# Designing a minibinder for the ribonuclease VapC

VapC is a bacterial ribonuclease, the toxin of VapBC toxin-antitoxin systems. The site considered here was a mostly helical surface, with adjoining loops and a short stretch of strand.

Target sequence: MTLPVALDTNLLVRLLTNDDPEQARRVADLIDDSSACFVPITVVLELEWVLRGAYQLPREAIIRAFRGLNAIRQLHLEQEEQVLQALEAYAKGLDFADALHLLRSEGCAALVSFDRAFVRKAGELALTPAVQQL

The starting minibinder had 64 residues and faced the site with an N-terminal loop and two helices.

Starting sequence: MEKKMSMEDLRAFVEIAAPKIKEYKDKGLDLESAKIANYFFLRYGDISKEELNKLIDEVLKEMQ

The predicted pose of the binder on its target:
């Protein structure tokens, strides 16, 4: 009987940045004491946004942070495979939110967008489903 | 297949936390408490605590 606990974005921020060492310690203890911790995909999306916007981290640092978090045995990202694919697209210059939206649209005929740059970049990276201009 | 953090992953976490570590060092606060997150990540890496602290010192020096 070991249902995972879900982690909110600010817990991951504290752990990554050590911005509040007491809270970082408490997060570390929670992960150590839990058989499994779950990170909802909406938290994954928000985490990139916070690290980029509030902490001014460059794309490369954010990618490495996510790869490092994925190495923690107890920590499970929702749709981990899709998240990793989104990180690859992010590394190649696609906005993370766009990459994640597209990977989450697996099984659809297309993702439709007004954003010409998104359409072009997704096509250049040969991502599926196709991103189509409206 | 054993997941372990690479040295590059550990360095990234050190770099992300470095501003807080530097703040604690500069203010004479409890430096070990500012390293708690890095010590946590070390458990998933394959370097020693001594090697991690050497890496932290390098990163802090580069921030000058």
């Amino acid at each position: 009987m070991t249902l995972p606990v879900a982690l909110d974005t600010n817990l991951l921020v504290r752990l990554l940045t050590n911005d509040d060492p007491e809270q970082a310690r408490r997060v570390a203890d929670l992960i150590d004491d839990s058989s499994a911790c779950f990170v909802p995909i909406t938290v994954v999306l928000e985490l990139e946004w916070v690290l980029r916007g509030a902490y001014q981290l460059p794309r490369e640092a954010i990618i490495r942070a996510f790869r490092g978090l994925n190495a923690i045995r107890q920590l499970h990202l929702e749709q981990e495979e899709q998240v990793l694919q989104a990180l690859e697209a992010y590394a190649k210059g696609l906005d993370f939110a766009d990459a994640l939206h597209l990977l989450r649209s697996e099984g659809c005929a297309a993702l439709v967008s007004f954003d010409r740059a998104f359409v072009r970049k997704a096509g250049e990276l040969a991502l599926t489903p196709a991103v189509q201009q409206l | 297949m054993e997941k372990k953090m690479s040295m590059e992953d550990l360095r990234a976490f050190v770099e992300i936390a470095a501003p807080k570590i530097k703040e604690y060092k500069d203010k004479g606060l409890d430096l070990e408490s500012a390293k708690i997150a890095n010590y946590f990540f070390l458990r998933y890496g394959d370097i020693s605590k001594e090697e991690l602290n050497k890496l932290i010192d390098e990163v802090l020096k580069e921030m000058q």

All structures and binding effects described here were predicted by computation, not measured. Each variant was compared with the parent sequence, meaning the best design up to that point. Edits always refer to binder residues.

1. F40N replaced a phenylalanine in the binder's second helix that rested against target residues L15, A28, I31 and I72. The variant scored below the parent sequence and was dropped. Of those partners, asparagine kept only A28. A small polar side chain was probably a poor match for this broad hydrophobic patch.

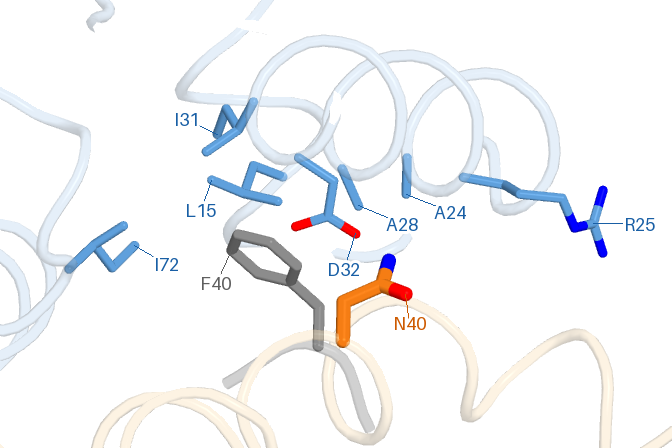
F40N near target L15, A28, I31 and I72, with the old side chain in gray, the new one in orange and target residues in blue. In every panel, a dashed line is a polar contact in that particular model; the text follows the consensus of the predictions, so the two can differ.

2. R43N changed an arginine, about a turn farther along the same helix, that formed a salt bridge with target D32. The edit was predicted to diminish binding sharply and was not kept. The model could no longer place the binder with confidence. Asparagine has neither the charge nor the reach of arginine, so the salt bridge may have been an important anchor.

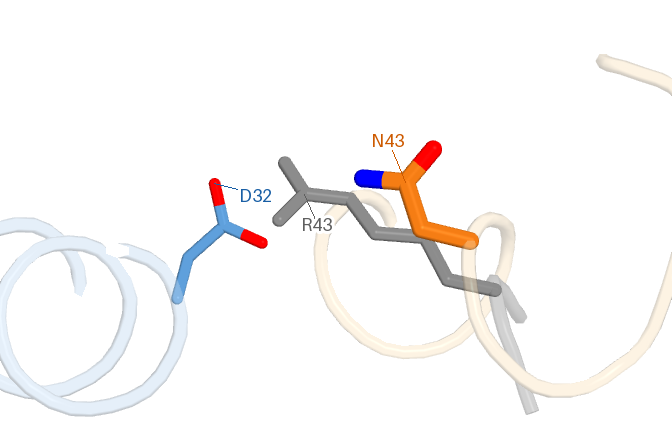
R43N shown with target D32.

3. A34S added a hydroxyl to a second-helix alanine whose backbone made a hydrogen bond with target N18. This variant came out far behind in the prediction, and alanine stayed. No reliable bound arrangement emerged. Serine can make the same backbone bond, so the cause was unclear, though the spot may have left little room for a larger, polar group.

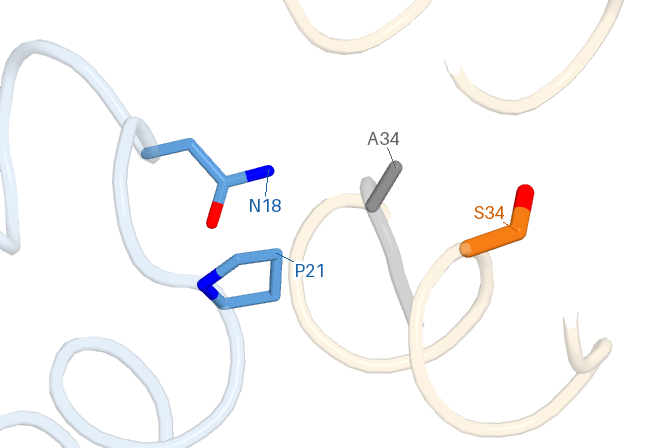
A34S shown with target N18 and P21.

4. Y44Q exchanged a second-helix tyrosine that lay against target I72 and hydrogen-bonded to Q74. The edit was predicted to boost binding and entered the parent sequence. Glutamine kept the I72 contact without the hydrogen bond. Meanwhile, binder K3 lost its salt bridge to target E80, but settled against N70 and R73 and bonded to the backbone of L75. The benefit may have been indirect, although similar K3 contacts had appeared with F40N without rescuing it.

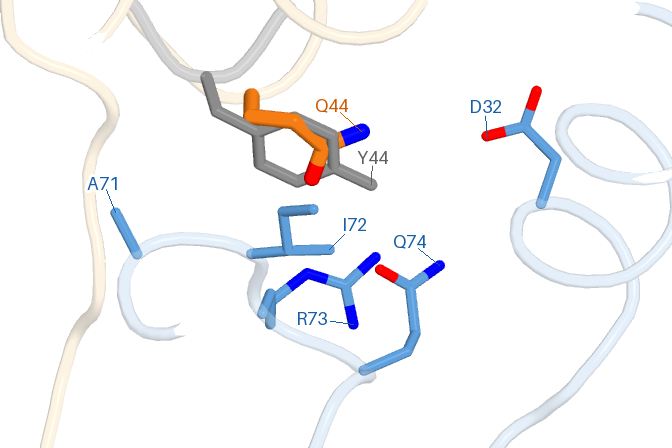
Y44Q beside target D32, I72, R73 and Q74.

5. K3N shortened that lysine in the binder's N-terminal loop, which touched target N70, A71 and R73 and hydrogen-bonded to the backbones of N70 and L75. The change was computed to be unfavorable and was set aside. Asparagine only grazed N70 and A71, suggesting that it was too short to reach the backbone groups lysine had engaged.

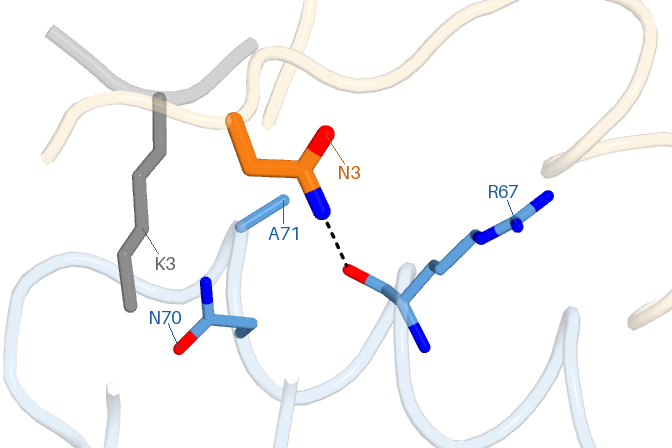
K3N near target R67, N70 and A71, with the old binder laid onto the new pose.

6. A34H and R43Y together altered the alanine whose backbone bonded to target N18 and the arginine that paired with D32. By the model, this variant was far less likely to bind, and neither edit was kept. Its position on the target was too uncertain for contacts to be read. Crowding near N18 and loss of the salt bridge would both fit the earlier single edits, but their shares could not be separated.

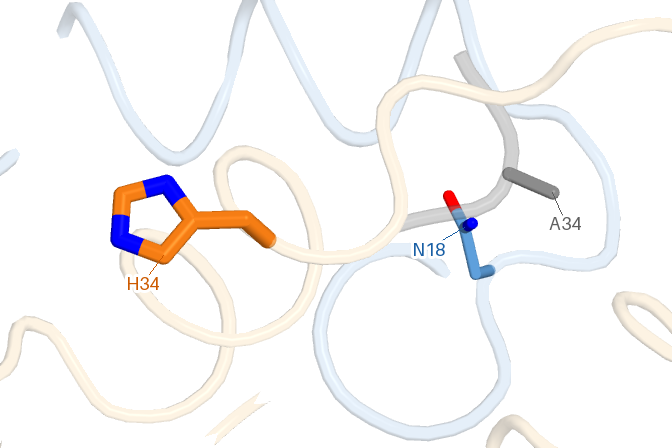
A34H beside target N18, with the variant laid onto the earlier design's pose.

7. K3E reversed the charge of the loop lysine that reached along target N70, A71 and R73 to the L75 backbone. It scored far below the parent sequence, so lysine remained. Glutamate made only glancing contact with A71. Its side chain cannot donate hydrogen bonds to backbone carbonyls, and repulsion from nearby target E80 might explain why it fared worse than neutral asparagine.

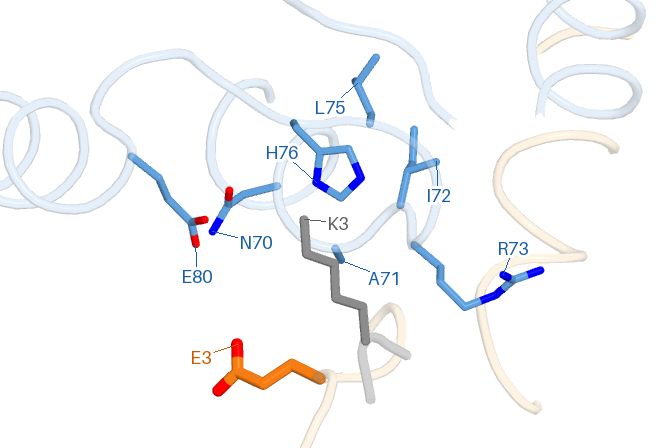
K3E among target N70, A71, R73, L75 and E80.

8. S33L and I36S changed a second-helix serine that just brushed target N18 and P21, and an isoleucine that leaned on R25. The pair came out ahead in the prediction, and both were carried forward. Leucine lay across P21, E22 and R25, while the new serine still touched R25. Binder K3 regained its E80 salt bridge but lost its L75 bond. Leucine plausibly helped by covering the proline ring and the carbon stems of the charged residues, though neither edit was tested alone.

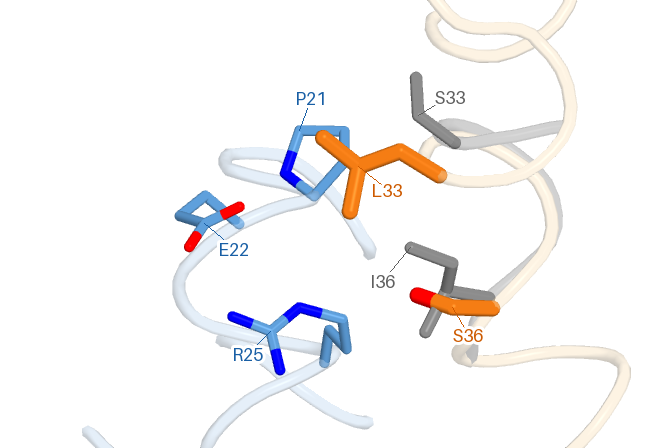
S33L and I36S beside target P21, E22 and R25.

9. M5V replaced a methionine in the binder's N-terminal loop that sat against target G68. The edit was computed to be favorable and joined the parent sequence. Valine contacted A71 instead, and binder K3 gained contact with target N70, I72 and R73, although a little contact was lost along the binder's helices. The compact, branched side chain may have let the loop sit more closely against the target.

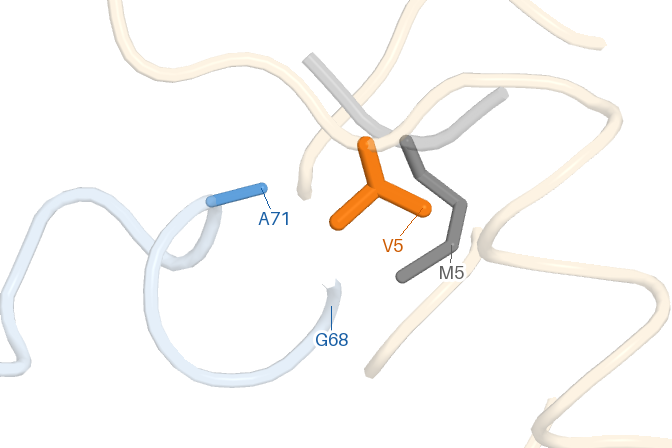
M5V next to target G68 and A71.

10. I16F and Q44H edited both helices. The first-helix isoleucine touched target L57, while the glutamine by now contacted I72 and hydrogen-bonded to Q74 and the R73 backbone. The combination was predicted to diminish binding and was discarded. Phenylalanine added contacts with A61 and A65, and histidine stayed on I72 but traded glutamine's hydrogen bonds for one to D32. Binder K3 lost its L75 bond and V5 left A71. These losses may have outweighed the gains, with either edit possibly responsible.

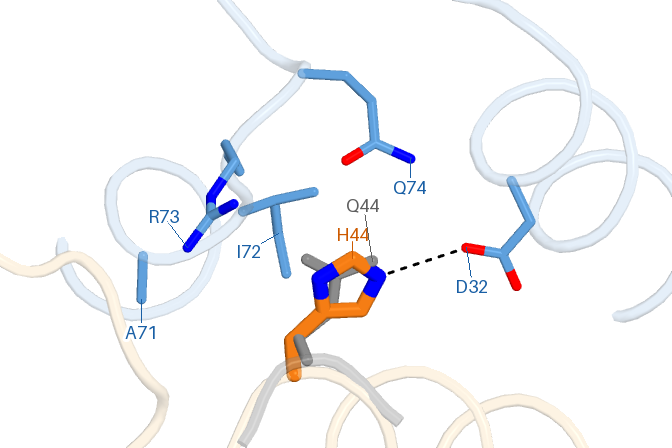
Q44H near target D32, I72, R73 and Q74.

11. F13S and Q44E changed a first-helix phenylalanine that met target L16 and G68, along with the glutamine engaging I72, R73 and Q74. The variant came out far behind in the prediction, leaving the parent sequence as it was. Serine had no consistent target partner, and glutamate touched A71 and I72 without hydrogen bonds. Binder K3 also lost its L75 bond. Removing a hydrophobic ring and removing a hydrogen-bond donor were both plausible costs.

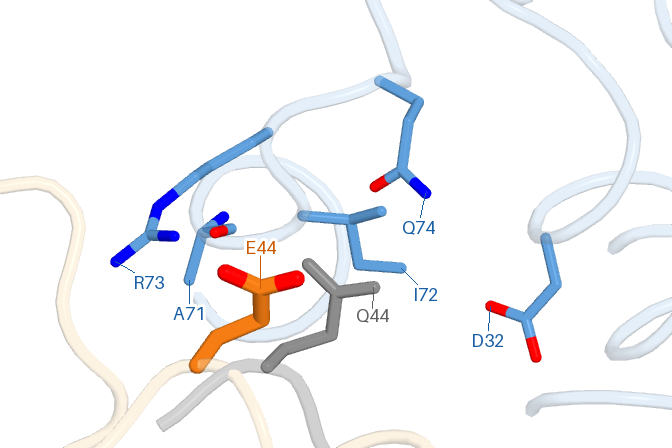
Q44E near target A71, I72, R73 and Q74.

12. D9H and L42A replaced a first-helix aspartate that touched target G68 and a second-helix leucine with no persistent target contact. By the model, this variant was more likely to bind, and it became the parent sequence. Histidine reached both R67 and G68, alanine stayed clear of the target, and binder F13 gained contact with target A65 and L69. A better-seated first helix was a possible explanation, but L42A could have contributed indirectly.

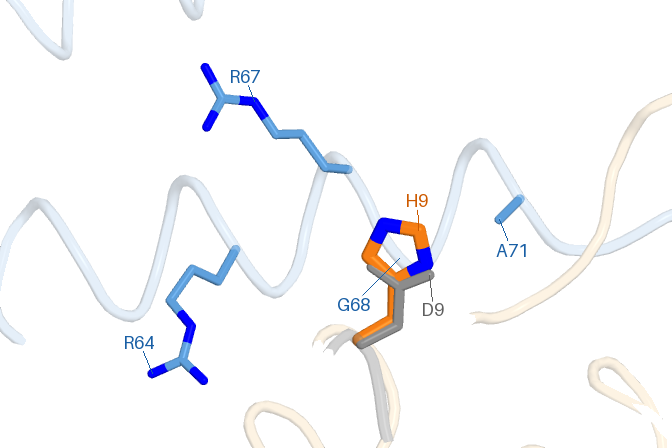
D9H alongside target R64, R67, G68 and A71.

13. H9N and L33E altered the histidine lying against target R67 and G68 and the leucine spanning P21, E22 and R25. The variant scored about level with the parent sequence, which was retained. Asparagine kept only G68, whereas glutamate kept leucine's partners and formed a salt bridge with R25. Both edits may have been tolerated, or a gain at one position may have offset a loss at the other.

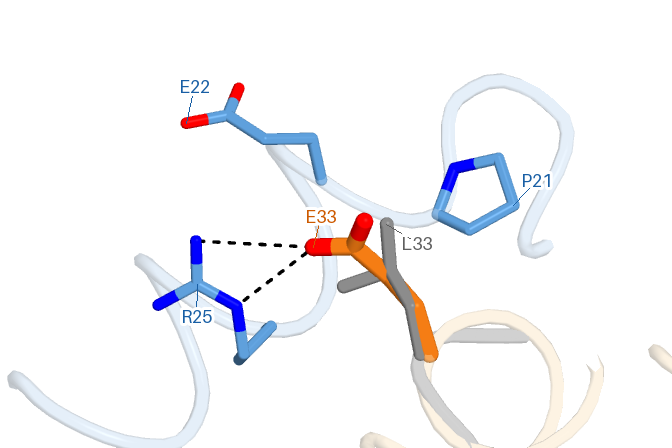
L33E beside target P21, E22 and R25.

14. Y39R and F40M changed neighbors in the second helix. The tyrosine had no lasting target contact, while the phenylalanine covered target L15, A28, I31, D32 and I72. Predicted binding was essentially unchanged, and the edits were not adopted. Arginine likewise found no stable partner, and methionine held on to L15, A28 and I31. Unlike asparagine, a long hydrophobic side chain apparently covered enough of this patch.

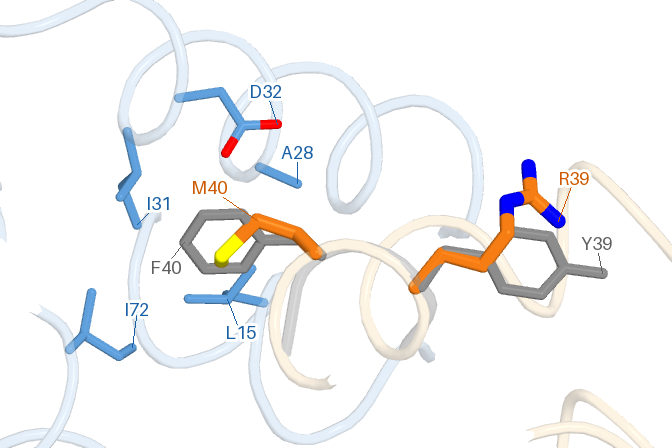
F40M and Y39R shown with target L15, A28, I31, D32 and I72.

15. F40Y and Q44Y put tyrosines in place of the phenylalanine on that same patch and the glutamine at target I72, R73 and Q74. The prediction came out about even, so the parent sequence stood. Binder Y40 contacted target A28, D29 and D32 and hydrogen-bonded to D29. Binder Y44 touched target I72 and Q74 and hydrogen-bonded to D32. The new polar bonds may have compensated for lost hydrophobic contact and for glutamine's bonds.

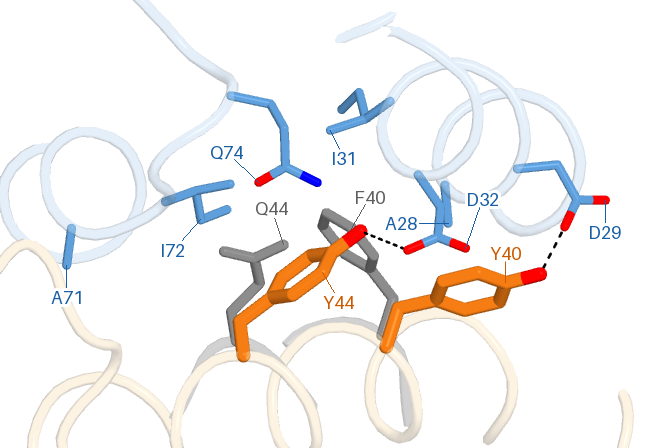
F40Y and Q44Y among target A28, D29, D32, I72 and Q74.

16. V5I and L33E enlarged the loop valine that touched target A71 and put a charge in place of the leucine over P21, E22 and R25. The pair was computed to be roughly neutral and was not carried forward. Isoleucine reached G68, A71 and I72, and glutamate again formed a salt bridge with R25, while binder F13 lost contact with target L69. Exposed salt bridges often add little because water competes for the charges, which may partly explain the even result.

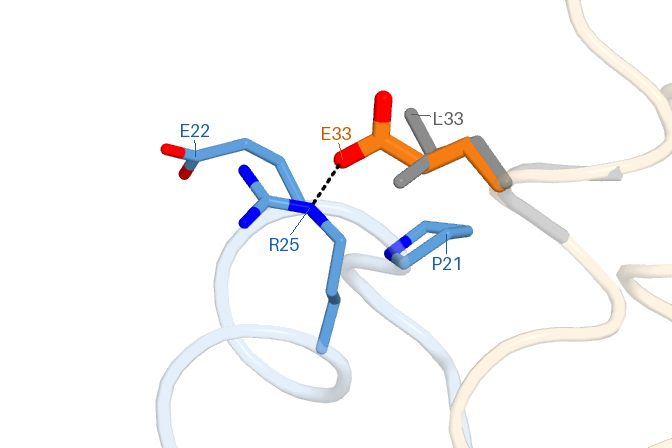
L33E shown with target P21, E22 and R25.

The best design overall was variant 12, which carried M5V, D9H, S33L, I36S, L42A and Y44Q. It scored far above the starting design, and its interface was predicted with confidence.

Final sequence: MEKKVSMEHLRAFVEIAAPKIKEYKDKGLDLELAKSANYFFARQGDISKEELNKLIDEVLKEMQ

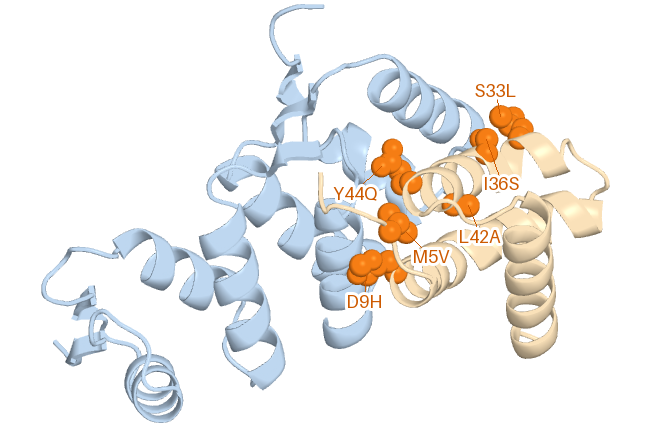
The whole final complex, with the target in pale blue, the binder in pale orange and side chains that differ from the start as orange spheres.

On the binder's second helix, the predictions favored a large, mostly hydrophobic side chain at position 40, facing the target patch around L15, A28, I31 and I72. Phenylalanine served, and methionine and tyrosine were tolerated in paired edits. They also favored arginine at 43 to pair with target D32, and a small alanine at 34, where the backbone met target N18. Glutamine suited position 44, beside target I72 to Q74. Position 33 accepted leucine or glutamate, both long enough to span target P21, E22 and R25.

In the N-terminal loop, the predictions favored lysine at 3, able to reach the target's L75 backbone and E80, and a branched hydrophobic residue such as valine at 5. On the first helix, they favored phenylalanine at 13 and histidine at 9 around target G68, though that evidence came only from paired edits.

The predictions argued against a small polar residue at 40, loss of the positive charge at 43, anything larger than alanine at 34, and a short or, especially, acidic residue at 3. They also disfavored I16F with Q44H and, more strongly, F13S with Q44E. Extra contacts alone did not guarantee better predicted binding, particularly when they came at the expense of existing hydrogen bonds to the target's R73 to L75 stretch.